How does a small protein hold on to the exposed edge of a β-sheet? Backbone hydrogen bonds can pair one strand with another, but the side chains must also fit a neighbouring surface that mixes hydrophobic patches with charges of both signs. That is the problem posed by this site on the energy transducer TonB from Spirosoma. All structures and binding changes here come from computational prediction, and none is measured.

Target sequence: MKTLFAYLGMLLMTITLTHGQATKSSLTKDSDFLQLMAKSLRYPQSARQAEKVAKAYIEFKIDDLGKVADISVLNPDNVDTSFKEETKRIMSQLPAQKPIYAGKYVLPVIFVLEGSGRVLKPREEAITFVQSLPKESILSEVYVVGYLQ

Starting binder, 68 residues: QPGVDYVFIVPREGEPPHRAYGVPEEELSEEEERALQYRAFRAVLRQRGVDNAEDPEVLLALFEAFAQ

Modelled complex:
Amino acid sequence: MKTLFAYLGMLLMTITLTHGQATKSSLTKDSDFLQLMAKSLRYPQSARQAEKVAKAYIEFKIDDLGKVADISVLNPDNVDTSFKEETKRIMSQLPAQKPIYAGKYVLPVIFVLEGSGRVLKPREEAITFVQSLPKESILSEVYVVGYLQ
Amino acid sequence: QPGVDYVFIVPREGEPPHRAYGVPEEELSEEEERALQYRAFRAVLRQRGVDNAEDPEVLLALFEAFAQ
Repeated sequence: MKTLFAYLGMLLMTITLTHGQATKSSLTKDSDFLQLMAKSLRYPQSARQAEKVAKAYIEFKIDDLGKVADISVLNPDNVDTSFKEETKRIMSQLPAQKPIYAGKYVLPVIFVLEGSGRVLKPREEAITFVQSLPKESILSEVYVVGYLQ
Repeated sequence: QPGVDYVFIVPREGEPPHRAYGVPEEELSEEEERALQYRAFRAVLRQRGVDNAEDPEVLLALFEAFAQ
């Protein structure tokens, strides 16, 4: 009973708190941007077959015309090439965004495999680095869930 | 083996999770698709360290609320 309330409270607090707070207009609230990206991302087939997982931090900017540019992976040594290529492909094909979003951003993209039992443990140095960035530049986490073959 | 991937967008603060998306390789029944979505949801919860609930009914209720 008390353990169930703790887990339920923790899960509901995550959902409820994120749902109930008003936020400033920002790219993380722009459902068109996030939905387009989410609909286009795929689990790379070679990574699925090799049972690889990753957390990639994708840095990019939106210029004064709304163009998405300067796309790079902040943690390239911790991310298999297939994941880097997939995220760069999708980000490079995004249409121009509203110019009001001009600025620099970091998008965390997490690739997980259902059925593998794997849980990525973030490297502490990567956590510290991301935490040093302005919070408004760090976007909502995107999870790409693949299934084992 | 399913031919779909699901994408979840989990906001850090102040926004609800976005719904799962997939591109099936073949037509799935509504029940089959929902089962795959639930498995993907569980994988996301496990990665976030919150898949410790011992009651499947609670997890399913949370999934159904999340999927709205």

The binder's first strand pairs with the target's edge strand, from E141 to V145, while its first helix lies across the adjoining sheet. Residues belong to the binder unless marked as the target's. Each design modifies the best so far, called the incumbent, and is compared with it.

What does P2S+E15D+R48H do to the starting binder? Predicted affinity is lower, so the start remains the incumbent. On the first helix, R48 forms a salt bridge with target E141 and packs against target Y143. The shorter, mostly neutral histidine keeps only a hydrogen bond to that tyrosine. This loss may outweigh the new salt bridge from loop residue D15 to target K29, while position 2 makes no lasting contact either way.

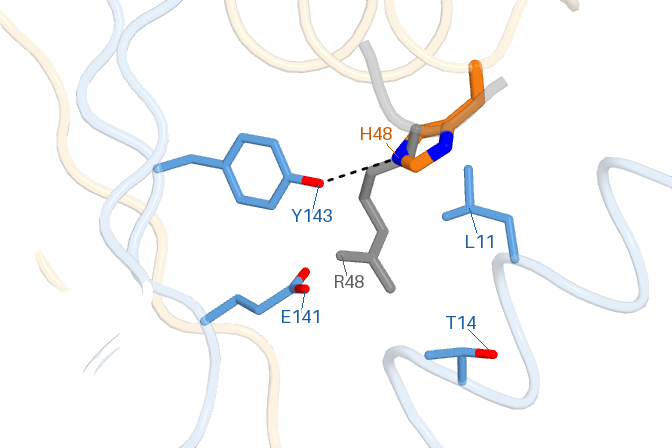
R48H near target E141 and Y143, with the old side chain in gray, the new one in orange and target residues in blue. The close-ups each come from a single predicted structure, whose polar contacts are dashed; the text follows the consensus of the predictions, so the two can differ.

How does I9L+R48Y+D55Y fare? The modelled interaction gets weaker, and no reliable binding arrangement emerges. The substitutions reshape a strand residue resting on target L34, remove the charge facing target E141 and alter a loop away from the interface. Their effects cannot be separated.

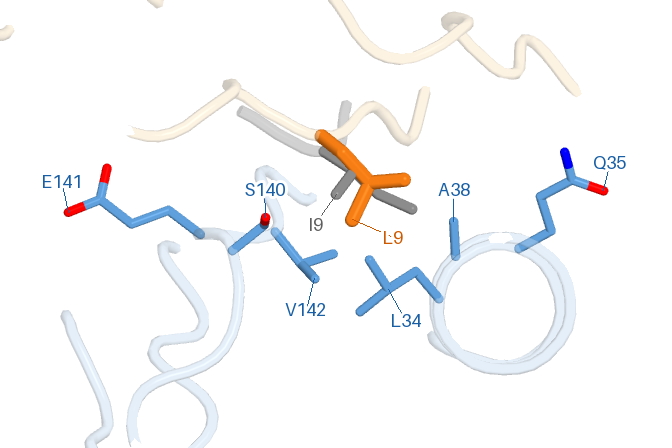
I9L near target L34, Q35 and A38.

What follows from G14M+E15K+L62M? Predicted affinity drops. Loop residue M14 finds no partner, K15 only grazes target S31 and Q35, and the second helix loses the contact between L62 and target L8. The binder also shifts, so no one substitution can be blamed.

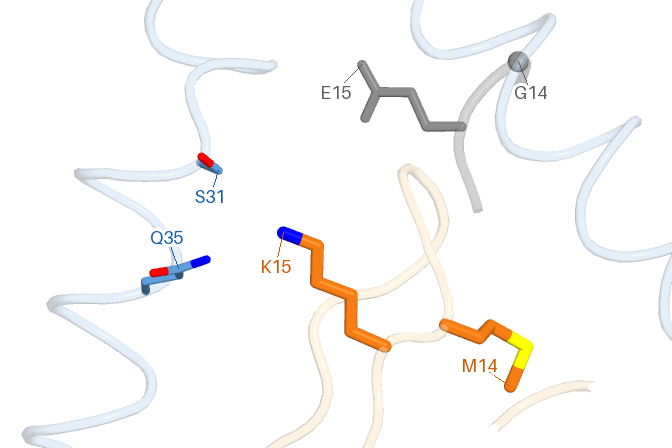
E15K and G14M near target S31 and Q35, with the old binder overlaid on the new pose.

What is the effect of G3N+L36Y? The modelled interaction gets stronger, and this design becomes the incumbent. Near the N-terminus, asparagine supplies an amide that glycine lacks, hydrogen bonding to target Q45 and R48. On the first helix, Y36 keeps leucine's backbone hydrogen bond and packing with target Y147. The binder repositions, and its R42 forms a salt bridge with target E114. Either substitution could be responsible.

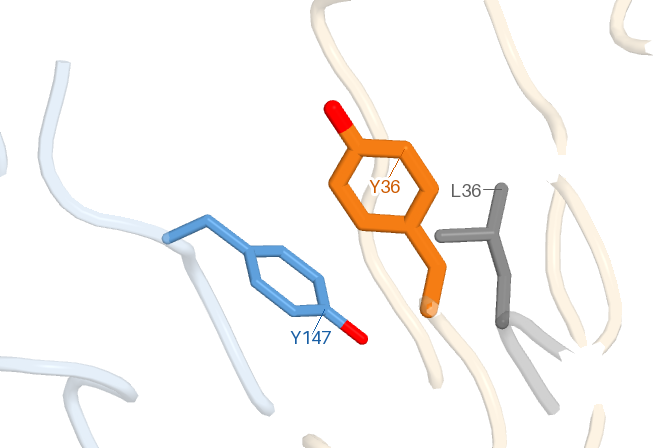
L36Y beside target Y147.

How does the first helix take A43I+V44P? Predicted affinity is far lower, and the binder cannot be placed with confidence. In the incumbent, A43 sits against target E114 and V44 against target Y143. Proline lacks the backbone NH that a helix relies on, so distortion is plausible, though the bulkier isoleucine may contribute.

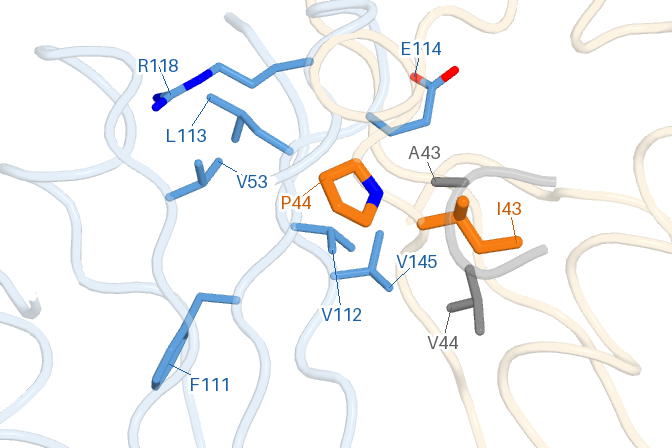
A43I and V44P near target V112, E114 and V145, with the variant overlaid on the earlier design's pose.

What happens with Y6D+R19E+R48L? The modelled interaction gets much weaker, leaving no trustworthy pose. R19, on the second strand, has no regular target contact to lose. The likelier causes are removal of the ring that lies against target Y147 and of the charge that pairs with target E141.

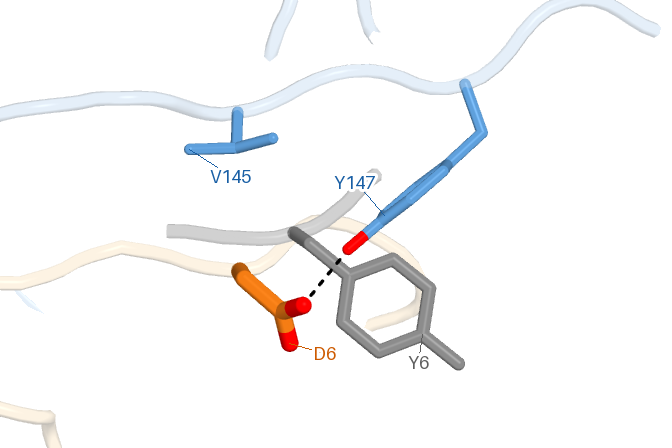
Y6D near target V145 and Y147.

And V10K+V23Y? Predicted affinity falls sharply. K10 retains the backbone pairing with target E141 and the packing on target Y143, but loop residue Y23 loses valine's contact with target R42. The binder shifts, taking D5 away from target R42 and Y43. Valine's branched side chain favors strand geometry, so replacing it at position 10 may unsettle the fit.

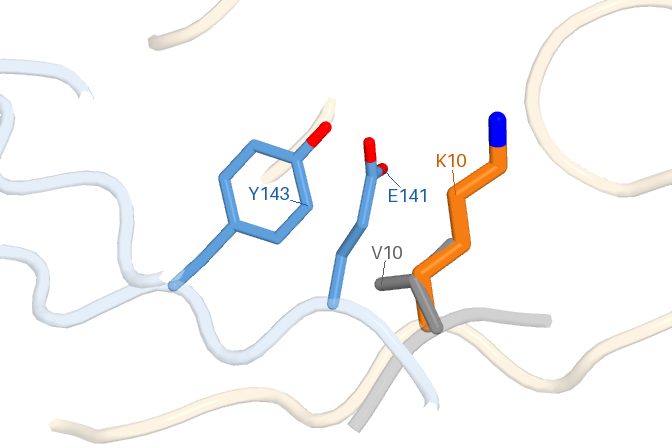
V10K near target E141 and Y143.

What does D5Q do alone? The modelled interaction strengthens, making this the new incumbent. Aspartate, just before the first strand, has a salt bridge with target R48 and a hydrogen bond to the backbone of target Y43. Glutamine gives up the salt bridge but bonds to the backbone of both target L41 and Y43. Its longer reach and its ability to donate as well as accept hydrogen bonds probably suit this loop.

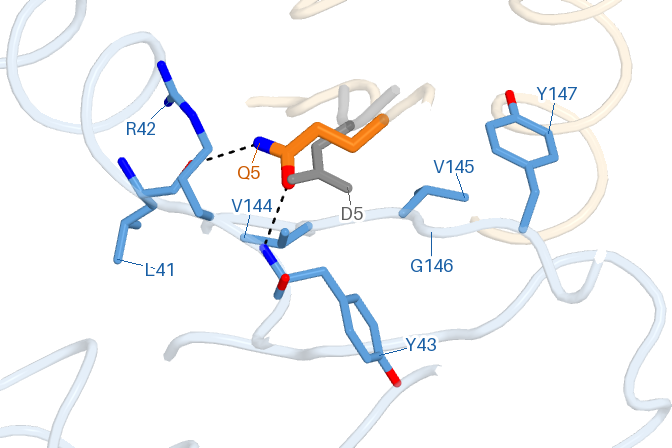
D5Q beside target L41, R42 and Y43.

Where does V23L+R42E+V44A lead? To lower predicted affinity. Reversing the charge at helix position 42 removes the salt bridge with target E114, a plausible cost. However, L23 also loses touch with target R42, and A44 offers target Y143 less surface than valine does.

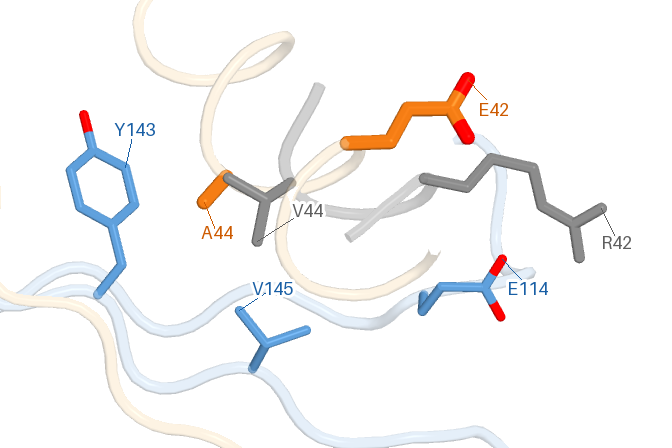
V44A and R42E near target E114, Y143 and V145.

What about Q47E, on the first helix? Predicted affinity is about the same, and the incumbent stays. Glutamate loses the hydrogen bond to the backbone of target L120 and the contact with target V119, but still packs against target V112, L120 and Y143. Its similar shape seems to be enough.

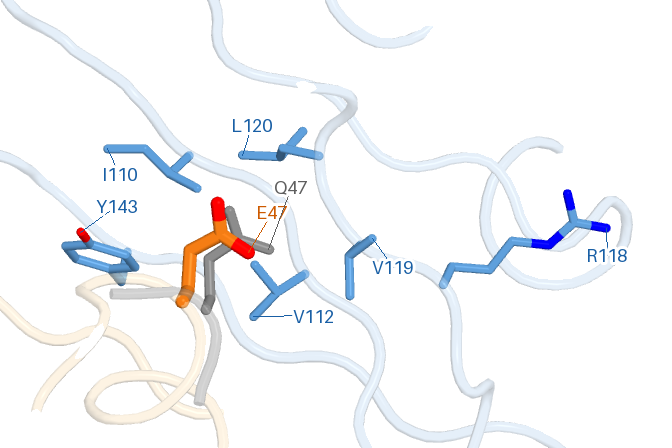
Q47E near target V112, V119, L120 and Y143.

How does R12K+Y21K+Q47L compare? The modelled interaction is far weaker. On the second strand, Y21 lies across Q35, A38 and K39 of a target helix, whereas lysine only brushes target A38 and brings a positive charge toward target K39. L47 loses touch with target V119 and L120. These losses apparently outweigh new hydrogen bonds from loop residue K12 to the backbone of target K135 and I138.

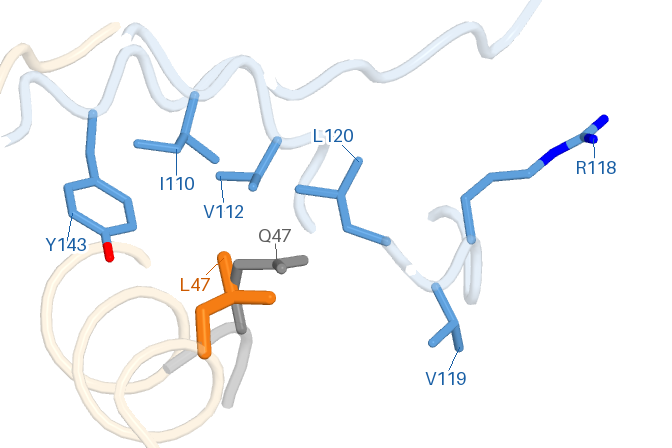
Q47L near target V112, V119, L120 and Y143.

What comes of Y6F+A43E? Predicted affinity is essentially unchanged, so neither substitution is kept. Phenylalanine preserves the backbone pairing with target V145 and the packing on target Y147, suggesting that the hydroxyl is dispensable. E43 stays against target E114 and also reaches target V145, with no net benefit.

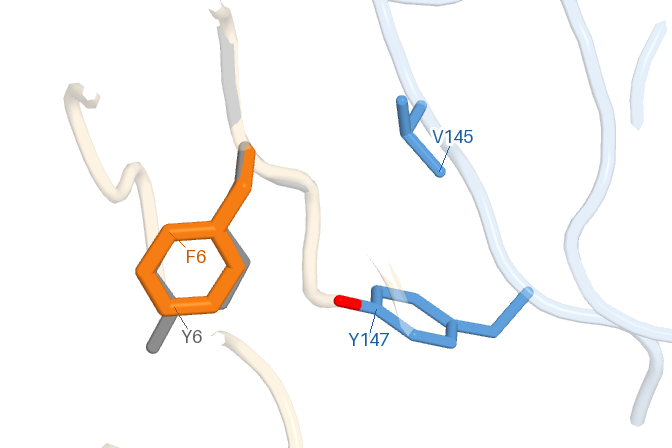
Y6F near target V145 and Y147.

What if the substitution is Y6L? The modelled interaction weakens. Leucine maintains the backbone pairing with target V145 but no longer packs against target Y147, and the binder shifts. Set beside the phenylalanine and aspartate designs, this suggests that position 6 needs an aromatic ring, and that hydrophobicity alone is insufficient.

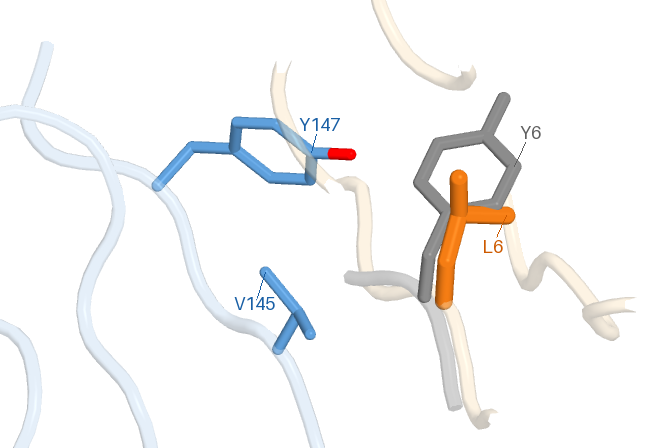
Y6L near target V145 and Y147.

What results from Y21K+R48E? Predicted affinity is lower. K21 again gives up most of tyrosine's contact with the target helix. E48 still touches target Y143 but puts a negative charge beside target E141. Every design replacing R48 has lost ground in the predictions, which points to its salt bridge, although each carries other substitutions too.

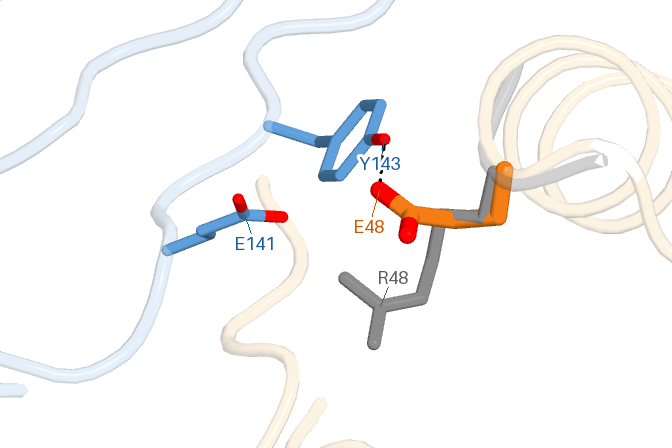
R48E near target E141 and Y143.

How does the first strand respond to V7L? The modelled interaction gets weaker. Valine fits between target A38 and V144, whereas the longer leucine meets target M37 and V142. Although E25 gains a salt bridge with target R42, the compact valine appears to suit this junction of helix and strand better.

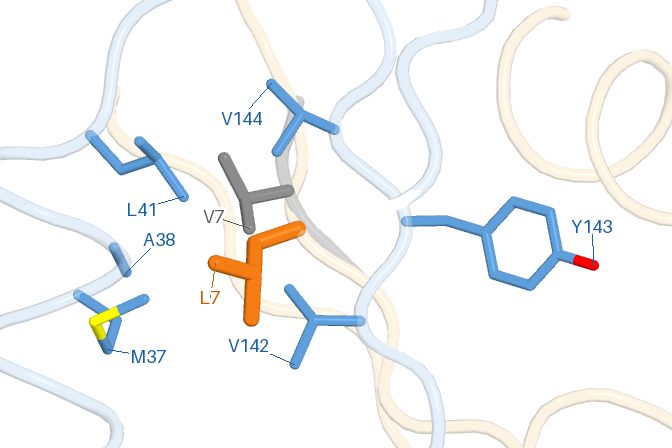
V7L among target M37, A38, V142 and V144.

What does P16L+V23S+A43E bring? Predicted affinity is higher, and this design takes over as incumbent. Neither loop residue, L16 or S23, holds a target contact, so valine's packing on target R42 is evidently expendable. E43 reaches target V145, and Q47 gains a hydrogen bond to the backbone of target R118. Yet both of those contacts also appear with Y6F+A43E, without a predicted gain, so they do not explain the improvement.

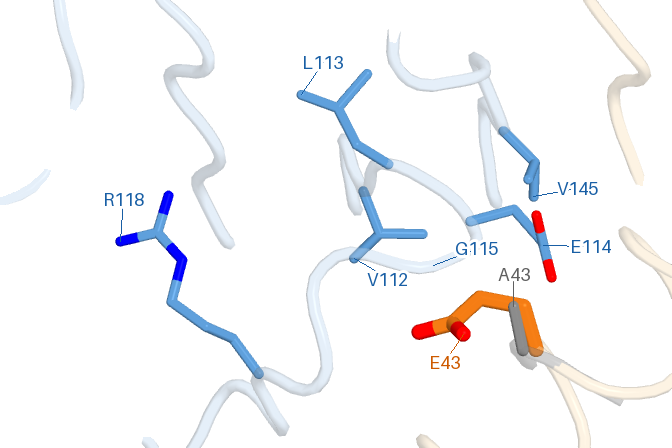
A43E near target E114, R118 and V145.

What is the outcome of F8E+A40M? The modelled interaction gets much weaker. E8 keeps the backbone pairing with target Y143 but loses phenylalanine's packing on target V145. Helix residue M40 still touches that valine, while E43 no longer does. Trading a ring for a charge beside a hydrophobic patch is probably costly, and the larger methionine may add crowding.

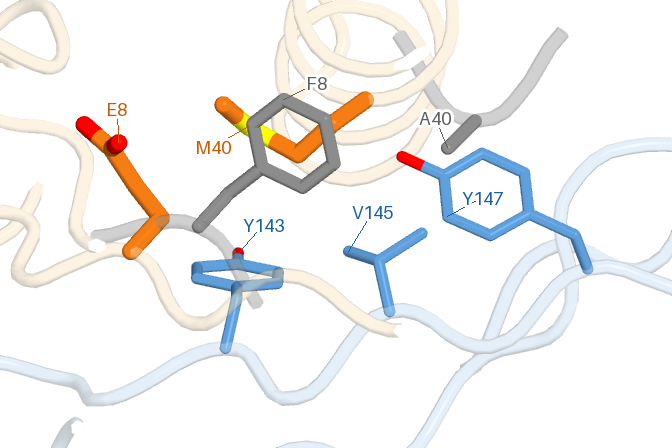
F8E and A40M near target Y143, V145 and Y147.

The best design overall carries G3N+D5Q+P16L+V23S+L36Y+A43E. Its interface is confidently modelled, and its predicted affinity is far higher than that of the start.

Final binder: QPNVQYVFIVPREGELPHRAYGSPEEELSEEEERAYQYRAFREVLRQRGVDNAEDPEVLLALFEAFAQ

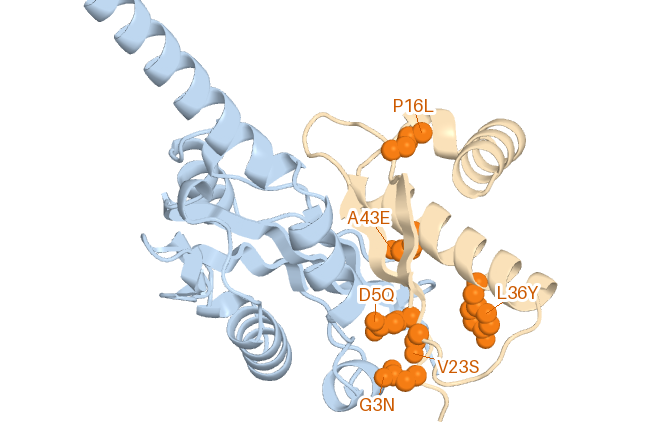
The final complex, with the target in pale blue, the binder in pale orange and side chains that differ from the start as orange spheres.

What, then, does this target want? The predictions favor a strand whose positions 6, 8 and 10 pair with the backbone of target V145, Y143 and E141, with an aromatic ring at 6 and a compact valine at 7. Ahead of it, they favor glutamine at 5 to bond with the target's loop backbone. Designs with several substitutions add less certain support for F8, V10, Y21 against the target helix, the N3 and Y36 pair, and R42 and R48 facing target E114 and E141. Position 47 accepts glutamine or glutamate, and 43 accepts alanine or glutamate. The predictions argue against charges in place of the interface rings, reversed charges opposite the target's glutamates, and proline within the contacting helix.